Designing a minibinder against a DUF4127 family protein

The target is a DUF4127 family protein from Enterobacteriaceae, and the sequence used may be just one domain of it. The site is a largely hydrophobic surface of helices and strands, bordered by polar loops.

Target sequence: MNIISIPLDIRPYNYDFLISLASMDSNISLKMPAKEILGYKKQPASHQAVDDFINSHCADSDALIISLDMYLYGGLFPARIHQMELTELIARLNKIKTLKESYPALKIYVTGATYAKI

Starting binder, 93 residues: QDIPKLRNVPVKFEDPEALLRLFIDVIALLQQLAENRGEETGERIHEEGDYSYKIRLYRDEEKGTFVIEVELSDKKETSKNSLEIPEKDLYPQ

Modelled complex:
Amino acid sequence: MNIISIPLDIRPYNYDFLISLASMDSNISLKMPAKEILGYKKQPASHQAVDDFINSHCADSDALIISLDMYLYGGLFPARIHQMELTELIARLNKIKTLKESYPALKIYVTGATYAKI
Amino acid sequence: QDIPKLRNVPVKFEDPEALLRLFIDVIALLQQLAENRGEETGERIHEEGDYSYKIRLYRDEEKGTFVIEVELSDKKETSKNSLEIPEKDLYPQ
């Protein structure tokens, strides 16, 4: 089972624990972007770097698990103070739809968009 | 560095999703913990054929930490992994 994940952030319980969890079964491969991509030098992850990671792994993966705060805003903290326009958010979400169309066998799971309910 | 006991298989070819559901359930509980920063407890249990998992998120009052425990079982073996999460780690650094 090959899983790729875009985590909420690089804090140990959101990143390192998932790696430890995957080690419980040798038939699981978990891939996440390197921490340097997700939060290196205290900057939010760029959309391009996250997209490059996803696009480079989708063909060989069974599942993709996406935290929307990281995908849309570059992390939980940036998500709380974001200034993105609605059209930009819709364009990001449409990329997930395109992935599903391009890789019909890939299972895509999306978590954590509670900030957008206002 | 002893890794918890491992099962020698994906659960079943016709039902390959149990571990994926485990990851989704763990991520969902940790998302709630990160958003609510407080008195978060929770339990998720899934049983499917010979395979089961149990996830517990609770507060250790003596240490002032949160603990997430993941238990993975088949009929022969149980594997367990846990992490202590200091309350300070719930805040951005």

The binder lays its first helix across the site, with two strands and its terminal loops alongside. All structures and outcomes here are computed predictions, not measurements. Each mutant is made from the best design so far and compared with it, and edited residues always belong to the binder.

The first mutant carries Arg7→Ser, Val26→Asp, Arg37→Asp and Asp89→Val. Val26 packs against target Phe17 and Leu21, and Asp89 has a backbone hydrogen bond with target Arg11. Arg7 grazes target Met24, and Arg37 lies near target Arg80. These edits are predicted to compromise affinity severely, and no reliable pose emerges. Burying a carboxylate against hydrophobic side chains is a plausible cause, though the edits cannot be separated.

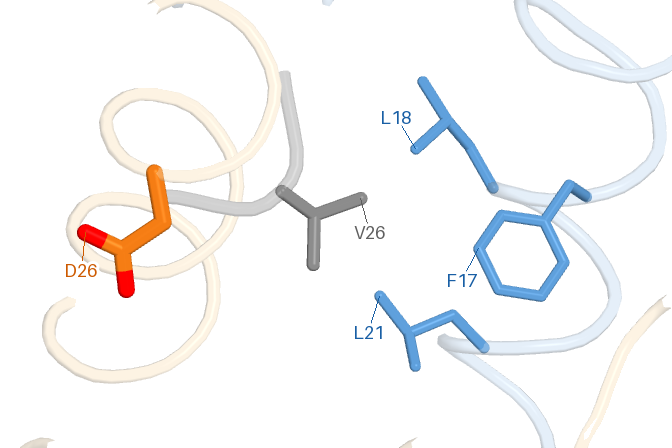
Val26→Asp laid onto the earlier pose, with the old side chain gray, the new one orange and target Phe17, Leu18 and Leu21 blue. Dashes in these pictures mark polar contacts in a single prediction; the description keeps to bonds found in a majority of the models.

Next come Glu17→Lys and Leu90→Gln. Glu17 forms a salt bridge with target Lys107, while Leu90 packs on target Tyr13 and has a backbone hydrogen bond with target Arg11. This binder is expected to stick less well than the best design so far. Gln90 still meets Tyr13, but the hydrogen bond and salt bridge are gone. Reversing a charge beside a lysine probably contributes.

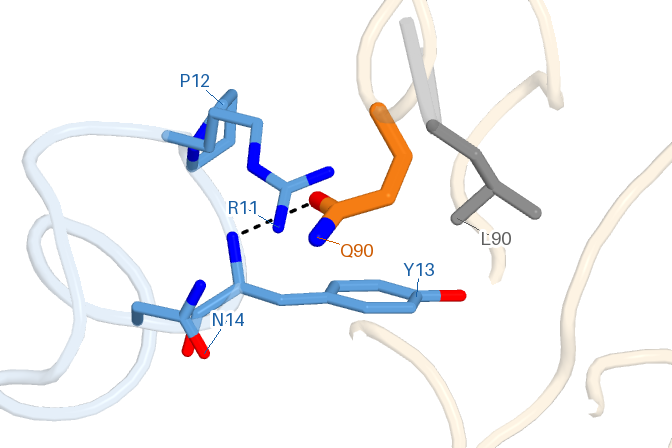
Leu90→Gln near target Arg11 and Tyr13, with the old binder laid onto the new pose.

Leu72→Arg and Ile85→Ala alter two strand residues, one brushing target Met24 and the other resting on target Tyr13. The modelled association is much weaker, with no dependable pose. Adding charge near a methionine and removing hydrophobic bulk could each hurt, as could disturbing the binder's own sheet.

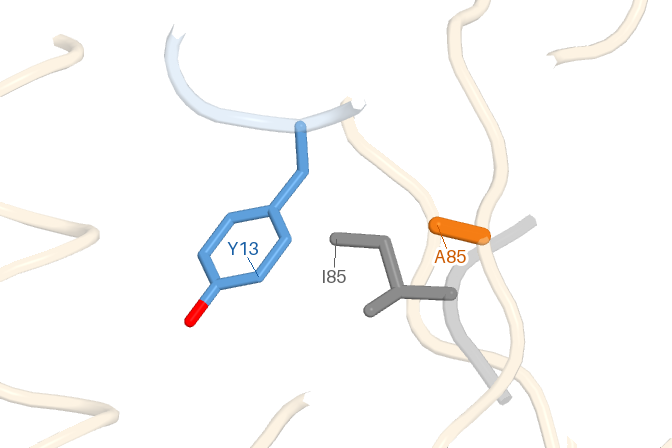
Ile85→Ala beside target Tyr13, laid onto the earlier pose.

Ala18→Val and Gln31→Asn both fall in the helix. Ala18 has no lasting target contact, whereas Gln31 packs on target Leu8 and Gly112 and hydrogen-bonds to target Asp69. The pair spares predicted affinity, and the starting design stays. Val18 remains uninvolved, and Asn31 bonds to target Ser67 and Thr111 instead. This polar spot seems to offer partners for either amide.

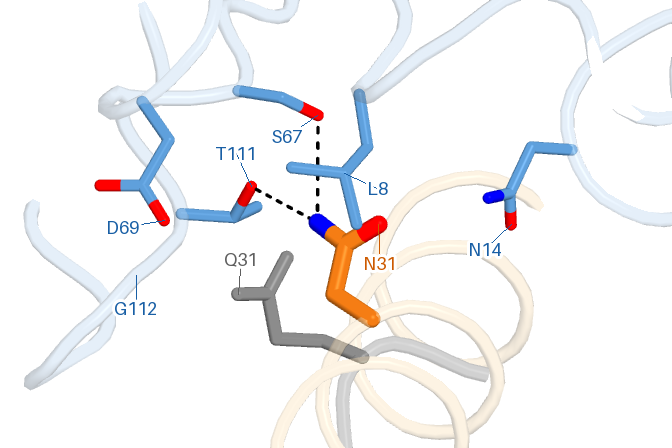
Gln31→Asn among target Leu8, Ser67, Asp69 and Thr111.

In the mutant with Pro16→Glu and Ser79→Met, the original proline packs on target Met1 and the serine only skims target Met24. This binder is predicted to stick better, and it becomes the best design so far. Glu16 keeps the Met1 contact, Met79 packs on Met24, and binder Val11 gains a backbone hydrogen bond with Met24. A flexible, nonpolar side chain plausibly covers that methionine better than serine can, although Glu16 may share the credit.

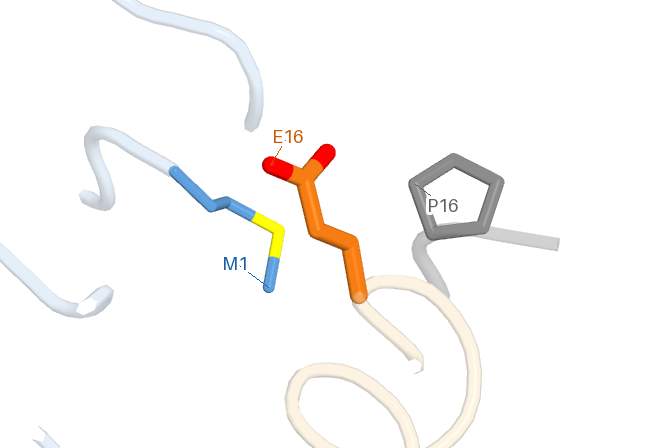
Pro16→Glu beside target Met1.

Leu6→Tyr and Val11→Ile lie in the N-terminal loop. In the current design Leu6 has no steady partner, and Val11 makes its backbone bond to target Met24. The computed association is essentially unaltered, so neither edit is kept. Tyr6 finds no partner either, while Ile11 bonds to the backbones of target Met24 and Ser26. Such bonds need no particular side chain, which may explain the tolerance.

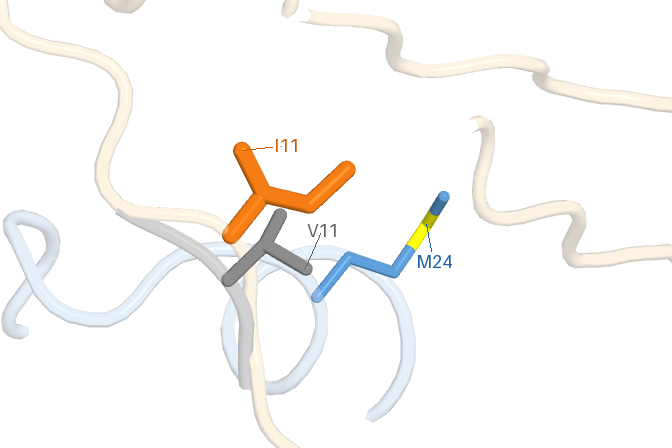
Val11→Ile beside target Met24.

Another mutant combines Glu17→Asp, Leu30→Ile, Gln32→Ile and Pro92→Tyr. Glu17 pairs with target Lys107, Leu30 packs on target Tyr13, Gln32 grazes target Ala113, and Pro92 sits on target Phe77. Predicted affinity falls sharply. Ile30 and Tyr92 reach additional residues, with Tyr92 hydrogen-bonding to target Asp9, but the salt bridge and backbone bonds to target Met24 and Asp25 disappear. Aspartate may be too short to reach the lysine, and two new β-branched residues may strain the helix.

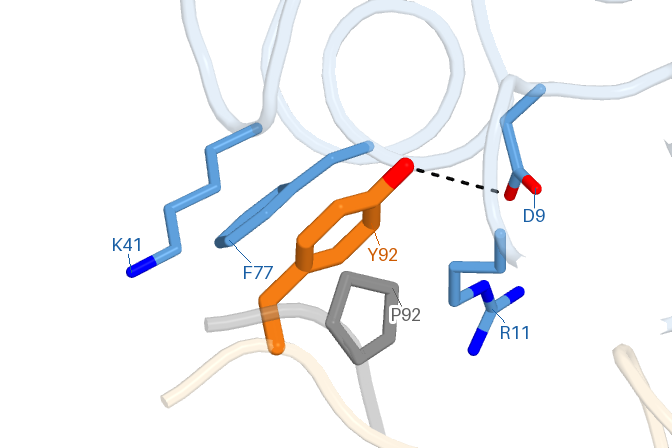
Pro92→Tyr near target Asp9, Arg11, Lys41 and Phe77.

Glu35→Asp and Ile68→Leu are conservative edits. Glu35 lies near the like charge of target Asp69, and Ile68 packs on target Phe17. The binder bearing them is modelled as sticking less well. Both contacts persist, but binder Asn81 loses its hydrogen bonds to target Ser20. Perhaps leucine, which favors strands less than isoleucine does, shifts the sheet.

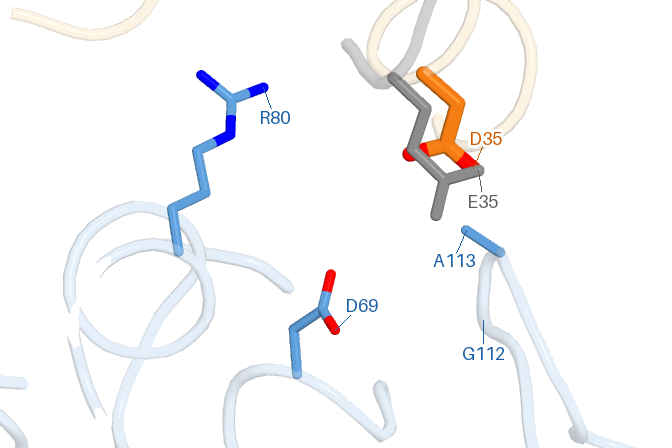
Glu35→Asp near target Asp69 and Arg80.

Now consider Asp2→Asn, Val11→Ile, Leu19→Val and Ala28→Leu. Asp2 and Ala28 make no regular contact, Val11 bonds to the backbone of target Met24, and Leu19 packs on target Asp25 and Ile28. Relative to the best design so far, the predicted association strengthens, and all four edits are carried forward. Val19 packs on target Met1 and Ile28, while Leu28 reaches target Thr111, Thr114 and Tyr115. Asn2 and Ile11 add no contacts, so the new helix packing is the likeliest source of the gain.

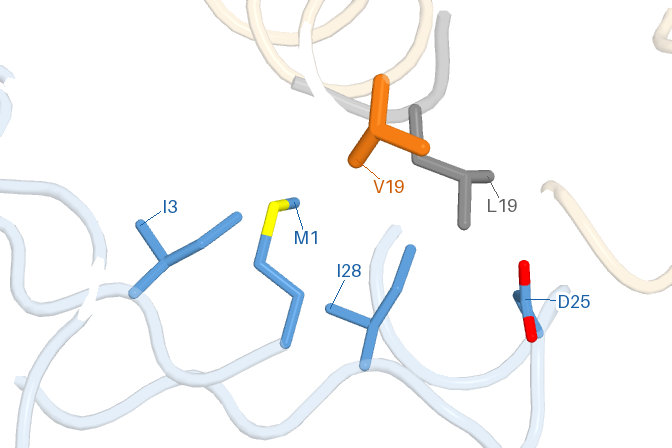
Leu19→Val among target Met1, Ile3, Asp25 and Ile28.

Leu6→Tyr returns, paired with Leu83→Ile. Leu6 has no stable contact, and Leu83 packs on target Tyr13 and Phe17. The pair is predicted to compromise affinity badly. Ile83 keeps both partners, though binder Ala34 leaves Tyr13, and these contacts hardly explain so large a drop. Since Tyr6 is tolerated in the earlier mutant, suspicion falls on the branching of isoleucine.

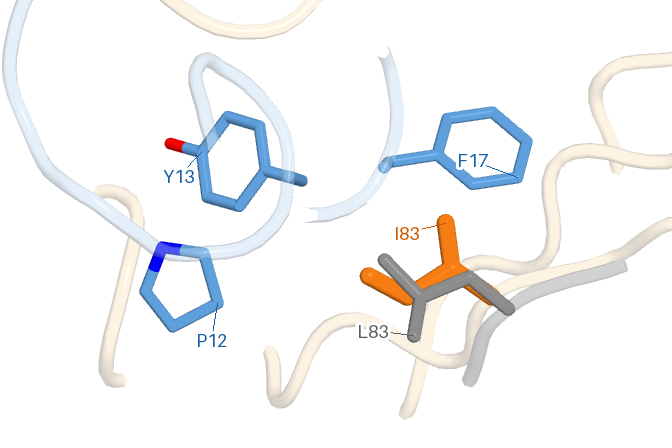
Leu83→Ile beside target Pro12, Tyr13 and Phe17.

Ile24→Arg, Ile68→Phe, Met79→Trp and Leu90→Glu replace four hydrophobic residues. Ile24 packs on target Ile65, Tyr109 and Tyr115, Ile68 on target Phe17, and Met79 on target Met24, while Leu90 meets target Arg11 and Tyr13. This binder is expected to stick far less well. Phe68 holds its contact, but Arg24 loses Ile65, Trp79 leaves Met24, and Glu90 loses its packing and backbone bond. Charge and bulk probably both fit these surfaces poorly.

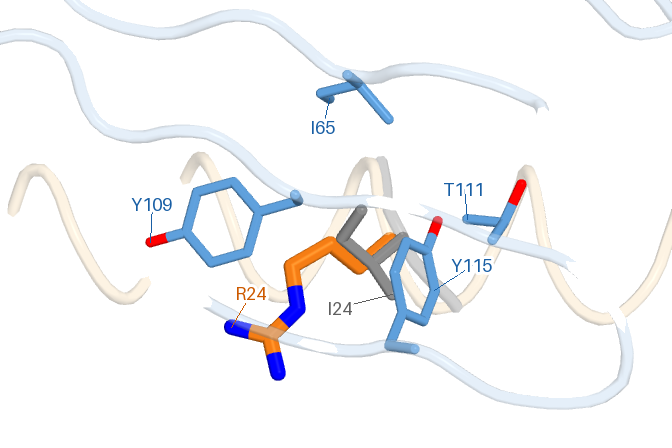
Ile24→Arg among target Ile65, Tyr109 and Tyr115.

The next edits are Leu28→Asn, His46→Ser, Leu83→Ile and Ile85→Leu. Leu28 covers target Thr111, Thr114 and Tyr115, His46 has no steady contact, and Leu83 and Ile85 share target Tyr13. The computed association weakens greatly. Asn28 merely brushes Thr111, and Ile83 retains only target Phe17, although Leu85 packs on target Pro12 and Tyr13. Lost hydrophobic cover at positions 28 and 83 is a reasonable explanation.

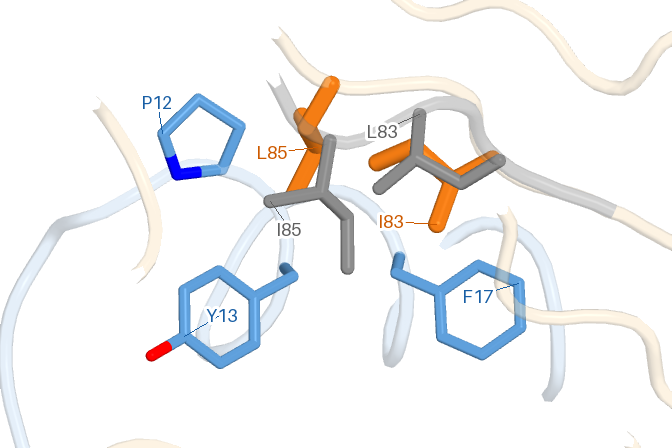
Leu83→Ile and Ile85→Leu beside target Pro12, Tyr13 and Phe17.

Leu20→Val comes with Leu72→Tyr, Asp89→Arg and Leu90→Ala. Leu20 packs on target Met1, Ile3, Ala63 and Tyr109, Leu72 rests on target Met24, and residues 89 and 90 make backbone bonds with target Arg11. Together the edits cause a large loss of predicted affinity. Val20 no longer reaches Ile3 or Ala63, Tyr72 leaves Met24, and both backbone bonds vanish. Valine seems too short for this pocket, and Arg89 may repel Arg11.

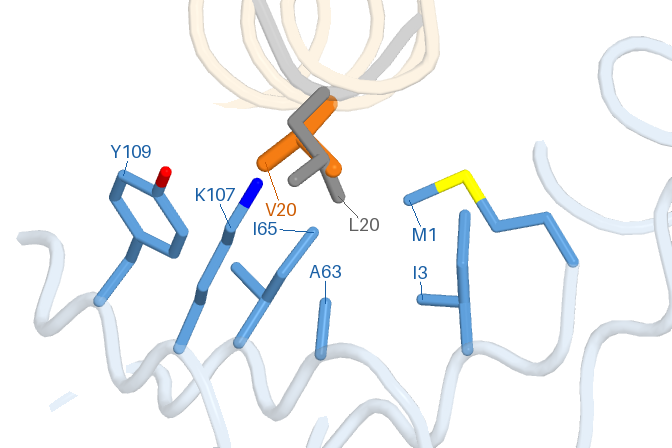
Leu20→Val among target Met1, Ile3, Ala63 and Tyr109.

Ile11→Thr, Glu16→Gln, Ala34→His and Met79→Phe follow. Ile11 and Met79 engage target Met24, Glu16 packs on target Met1 near target Asp62, and Ala34 touches target Tyr13. The resulting binder is predicted to stick less well. Gln16 removes a like-charge pairing and His34 hydrogen-bonds to target Tyr13 and Asn14, yet Thr11 and Phe79 only graze Met24. The looser hold on that methionine may outweigh the gains.

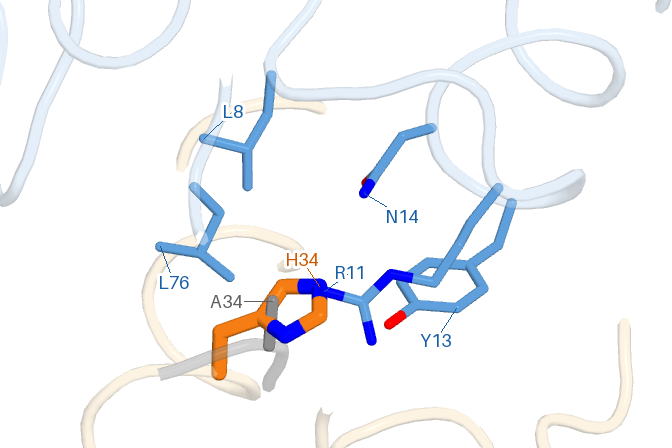
Ala34→His near target Arg11, Tyr13 and Asn14.

Leu6→Tyr appears again with Val9→Ser, Val26→Thr and Leu90→Ile. Leu6 and Val9 have no lasting contacts, Val26 packs on target Phe17 and Leu21, and Leu90 engages target Arg11 and Tyr13. The modelled association strengthens, making this the best design so far. Tyr6 now packs on target Ser23 and Met24, Ser9 hydrogen-bonds to the Met24 backbone, and binder Pro4 gains a backbone bond with target Ser20. Thr26, uncharged and shaped like valine, keeps its packing, while Ile90 loosens. The newly settled N-terminal loop probably explains the gain, and Tyr6 may need Ser9, since it finds no steady partner in the earlier mutants.

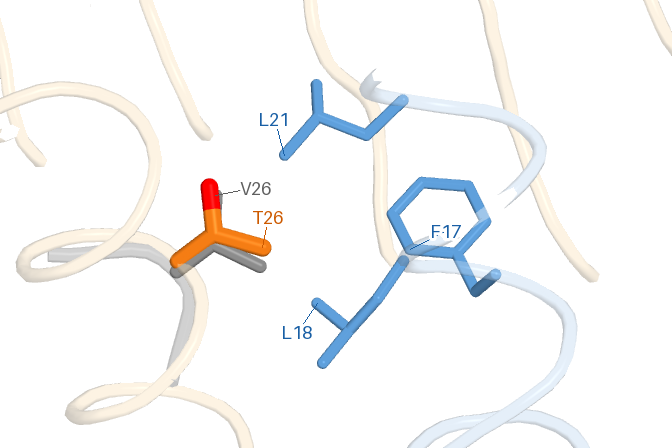
Val26→Thr beside target Phe17, Leu18 and Leu21.

Ile68→Tyr, Ile85→Tyr, Tyr91→Gln and Gln93→Glu alter the strands and tail. Ile68 packs on target Phe17 and Ile85 on target Tyr13, Tyr91 brushes target Arg11, and Gln93 has no regular partner. The edits are predicted to compromise affinity heavily. Glu93 reaches target Lys41 and Phe77, but both new tyrosines meet Phe17, and the N-terminal loop loses its bonds to target Ser20 and Ser23. The rings may crowd the sheet and displace the loop.

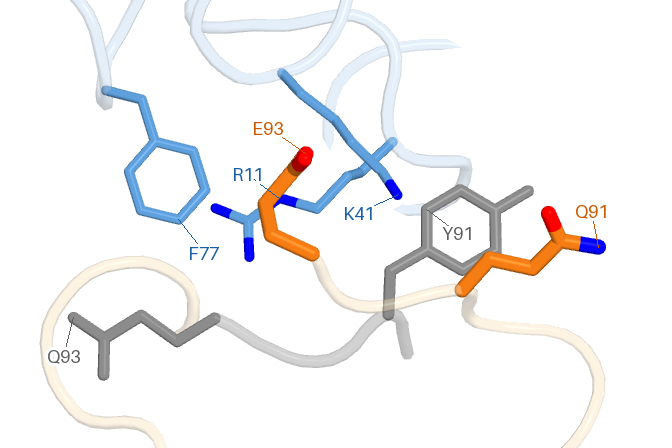
Gln93→Glu and Tyr91→Gln near target Arg11, Lys41 and Phe77, with the old binder laid onto the new pose.

Ile24→Val is paired with Leu83→Ile. Ile24 spans target Ile65, Tyr109 and Tyr115, and Leu83 lies on target Tyr13 and Phe17. This binder is expected to stick less well. Val24, like Arg24 before it, misses Ile65. Ile83 adds target Pro12, but the loop's bonds to target Ser20 and Ser23 break. Either edit could be responsible.

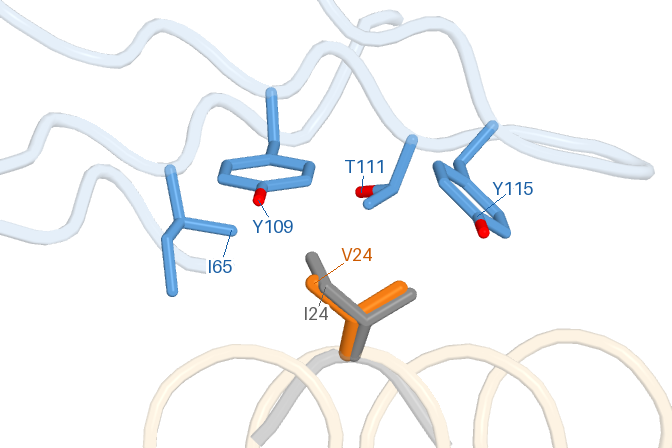
Ile24→Val among target Ile65, Tyr109 and Tyr115.

Thr65→Val also accompanies Leu83→Ile. Thr65 has no steady target contact, and Leu83 packs as before. The computed association weakens. Val65 stays out of the interface and Ile83 again adds target Pro12, while binder Leu33 and Ala34 lose target Tyr13. Every mutant containing Ile83 fares worse, which suggests that its shape disturbs packing around Tyr13, although it is never tested alone.

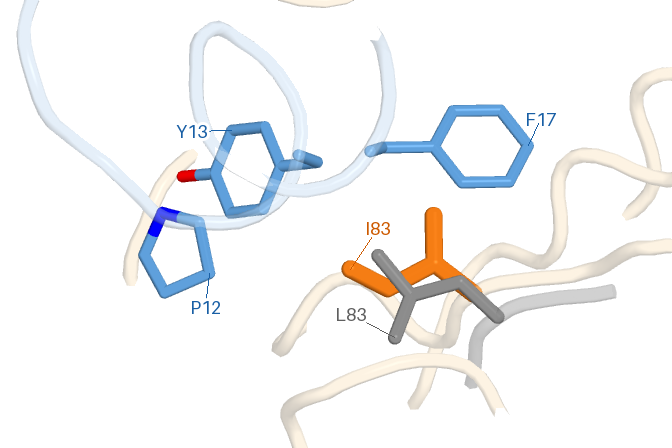
Leu83→Ile against target Pro12, Tyr13 and Phe17.

Tyr6→Leu and Leu28→Ala restore starting residues, alongside Met79→Arg and Ile90→Phe. Tyr6 and Met79 pack on target Met24, Tyr6 also bonds to target Ser23, Leu28 covers target Thr114 and Tyr115, and Ile90 skims target Arg11 and Tyr13. Predicted affinity drops steeply. Leu6 keeps only Met24, Ala28 loses its partners, Arg79 and Phe90 make only glancing contact, and binder Ser9 lets go of Met24. Several earlier gains appear to be undone at once.

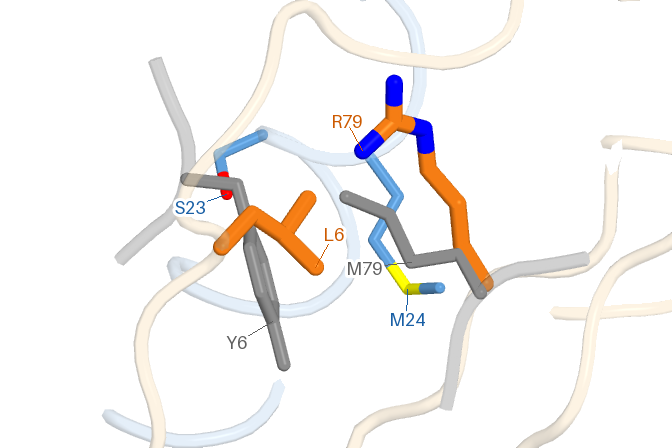
Tyr6→Leu and Met79→Arg near target Ser23 and Met24, with the old binder laid onto the new pose.

The best design overall carries Asp2→Asn, Leu6→Tyr, Val9→Ser, Val11→Ile, Pro16→Glu, Leu19→Val, Val26→Thr, Ala28→Leu, Ser79→Met and Leu90→Ile. It is predicted to bind far better than the start, with a confidently modelled interface.

Final sequence: QNIPKYRNSPIKFEDEEAVLRLFIDTILLLQQLAENRGEETGERIHEEGDYSYKIRLYRDEEKGTFVIEVELSDKKETMKNSLEIPEKDIYPQ

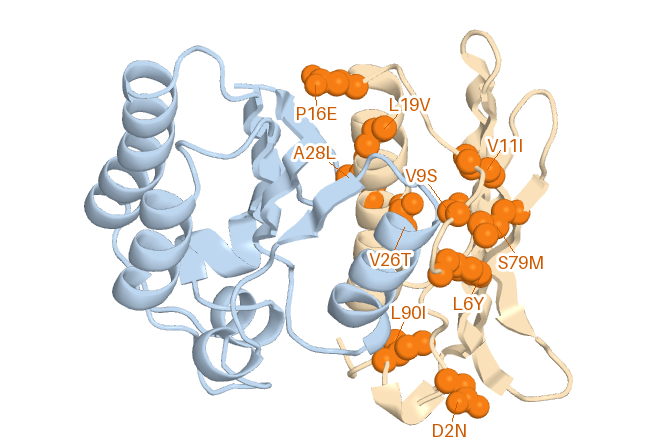
The final complex, with the target pale blue, the binder pale orange and side chains that differ from the start as orange spheres.

Because the edits come in groups, the preferences at single positions remain inferences. The predictions favor a helix whose hydrophobic side chains reach well into the target's surface: binder Leu20 at target Ile3 and Ala63, Ile24 at target Ile65, and Leu28 at target Thr114 and Tyr115, around an unchanged Phe23 and Ile27. Position 26 accepts valine or threonine, position 31 accepts either amide, and position 17 suits a glutamate that can reach target Lys107.

On the strands, the predictions favor binder Ile68, Leu83 and Ile85 over target Tyr13 and Phe17, with Leu72 and Met79 against target Met24. In the N-terminal loop, they favor Tyr6 and Ser9 together, lying along target Ser23 to Asp25. They disfavor charges on the hydrophobic patches, shorter side chains at positions 20, 24 and 28, aromatic rings in place of the strands' nonaromatic contact residues, and isoleucine at position 83.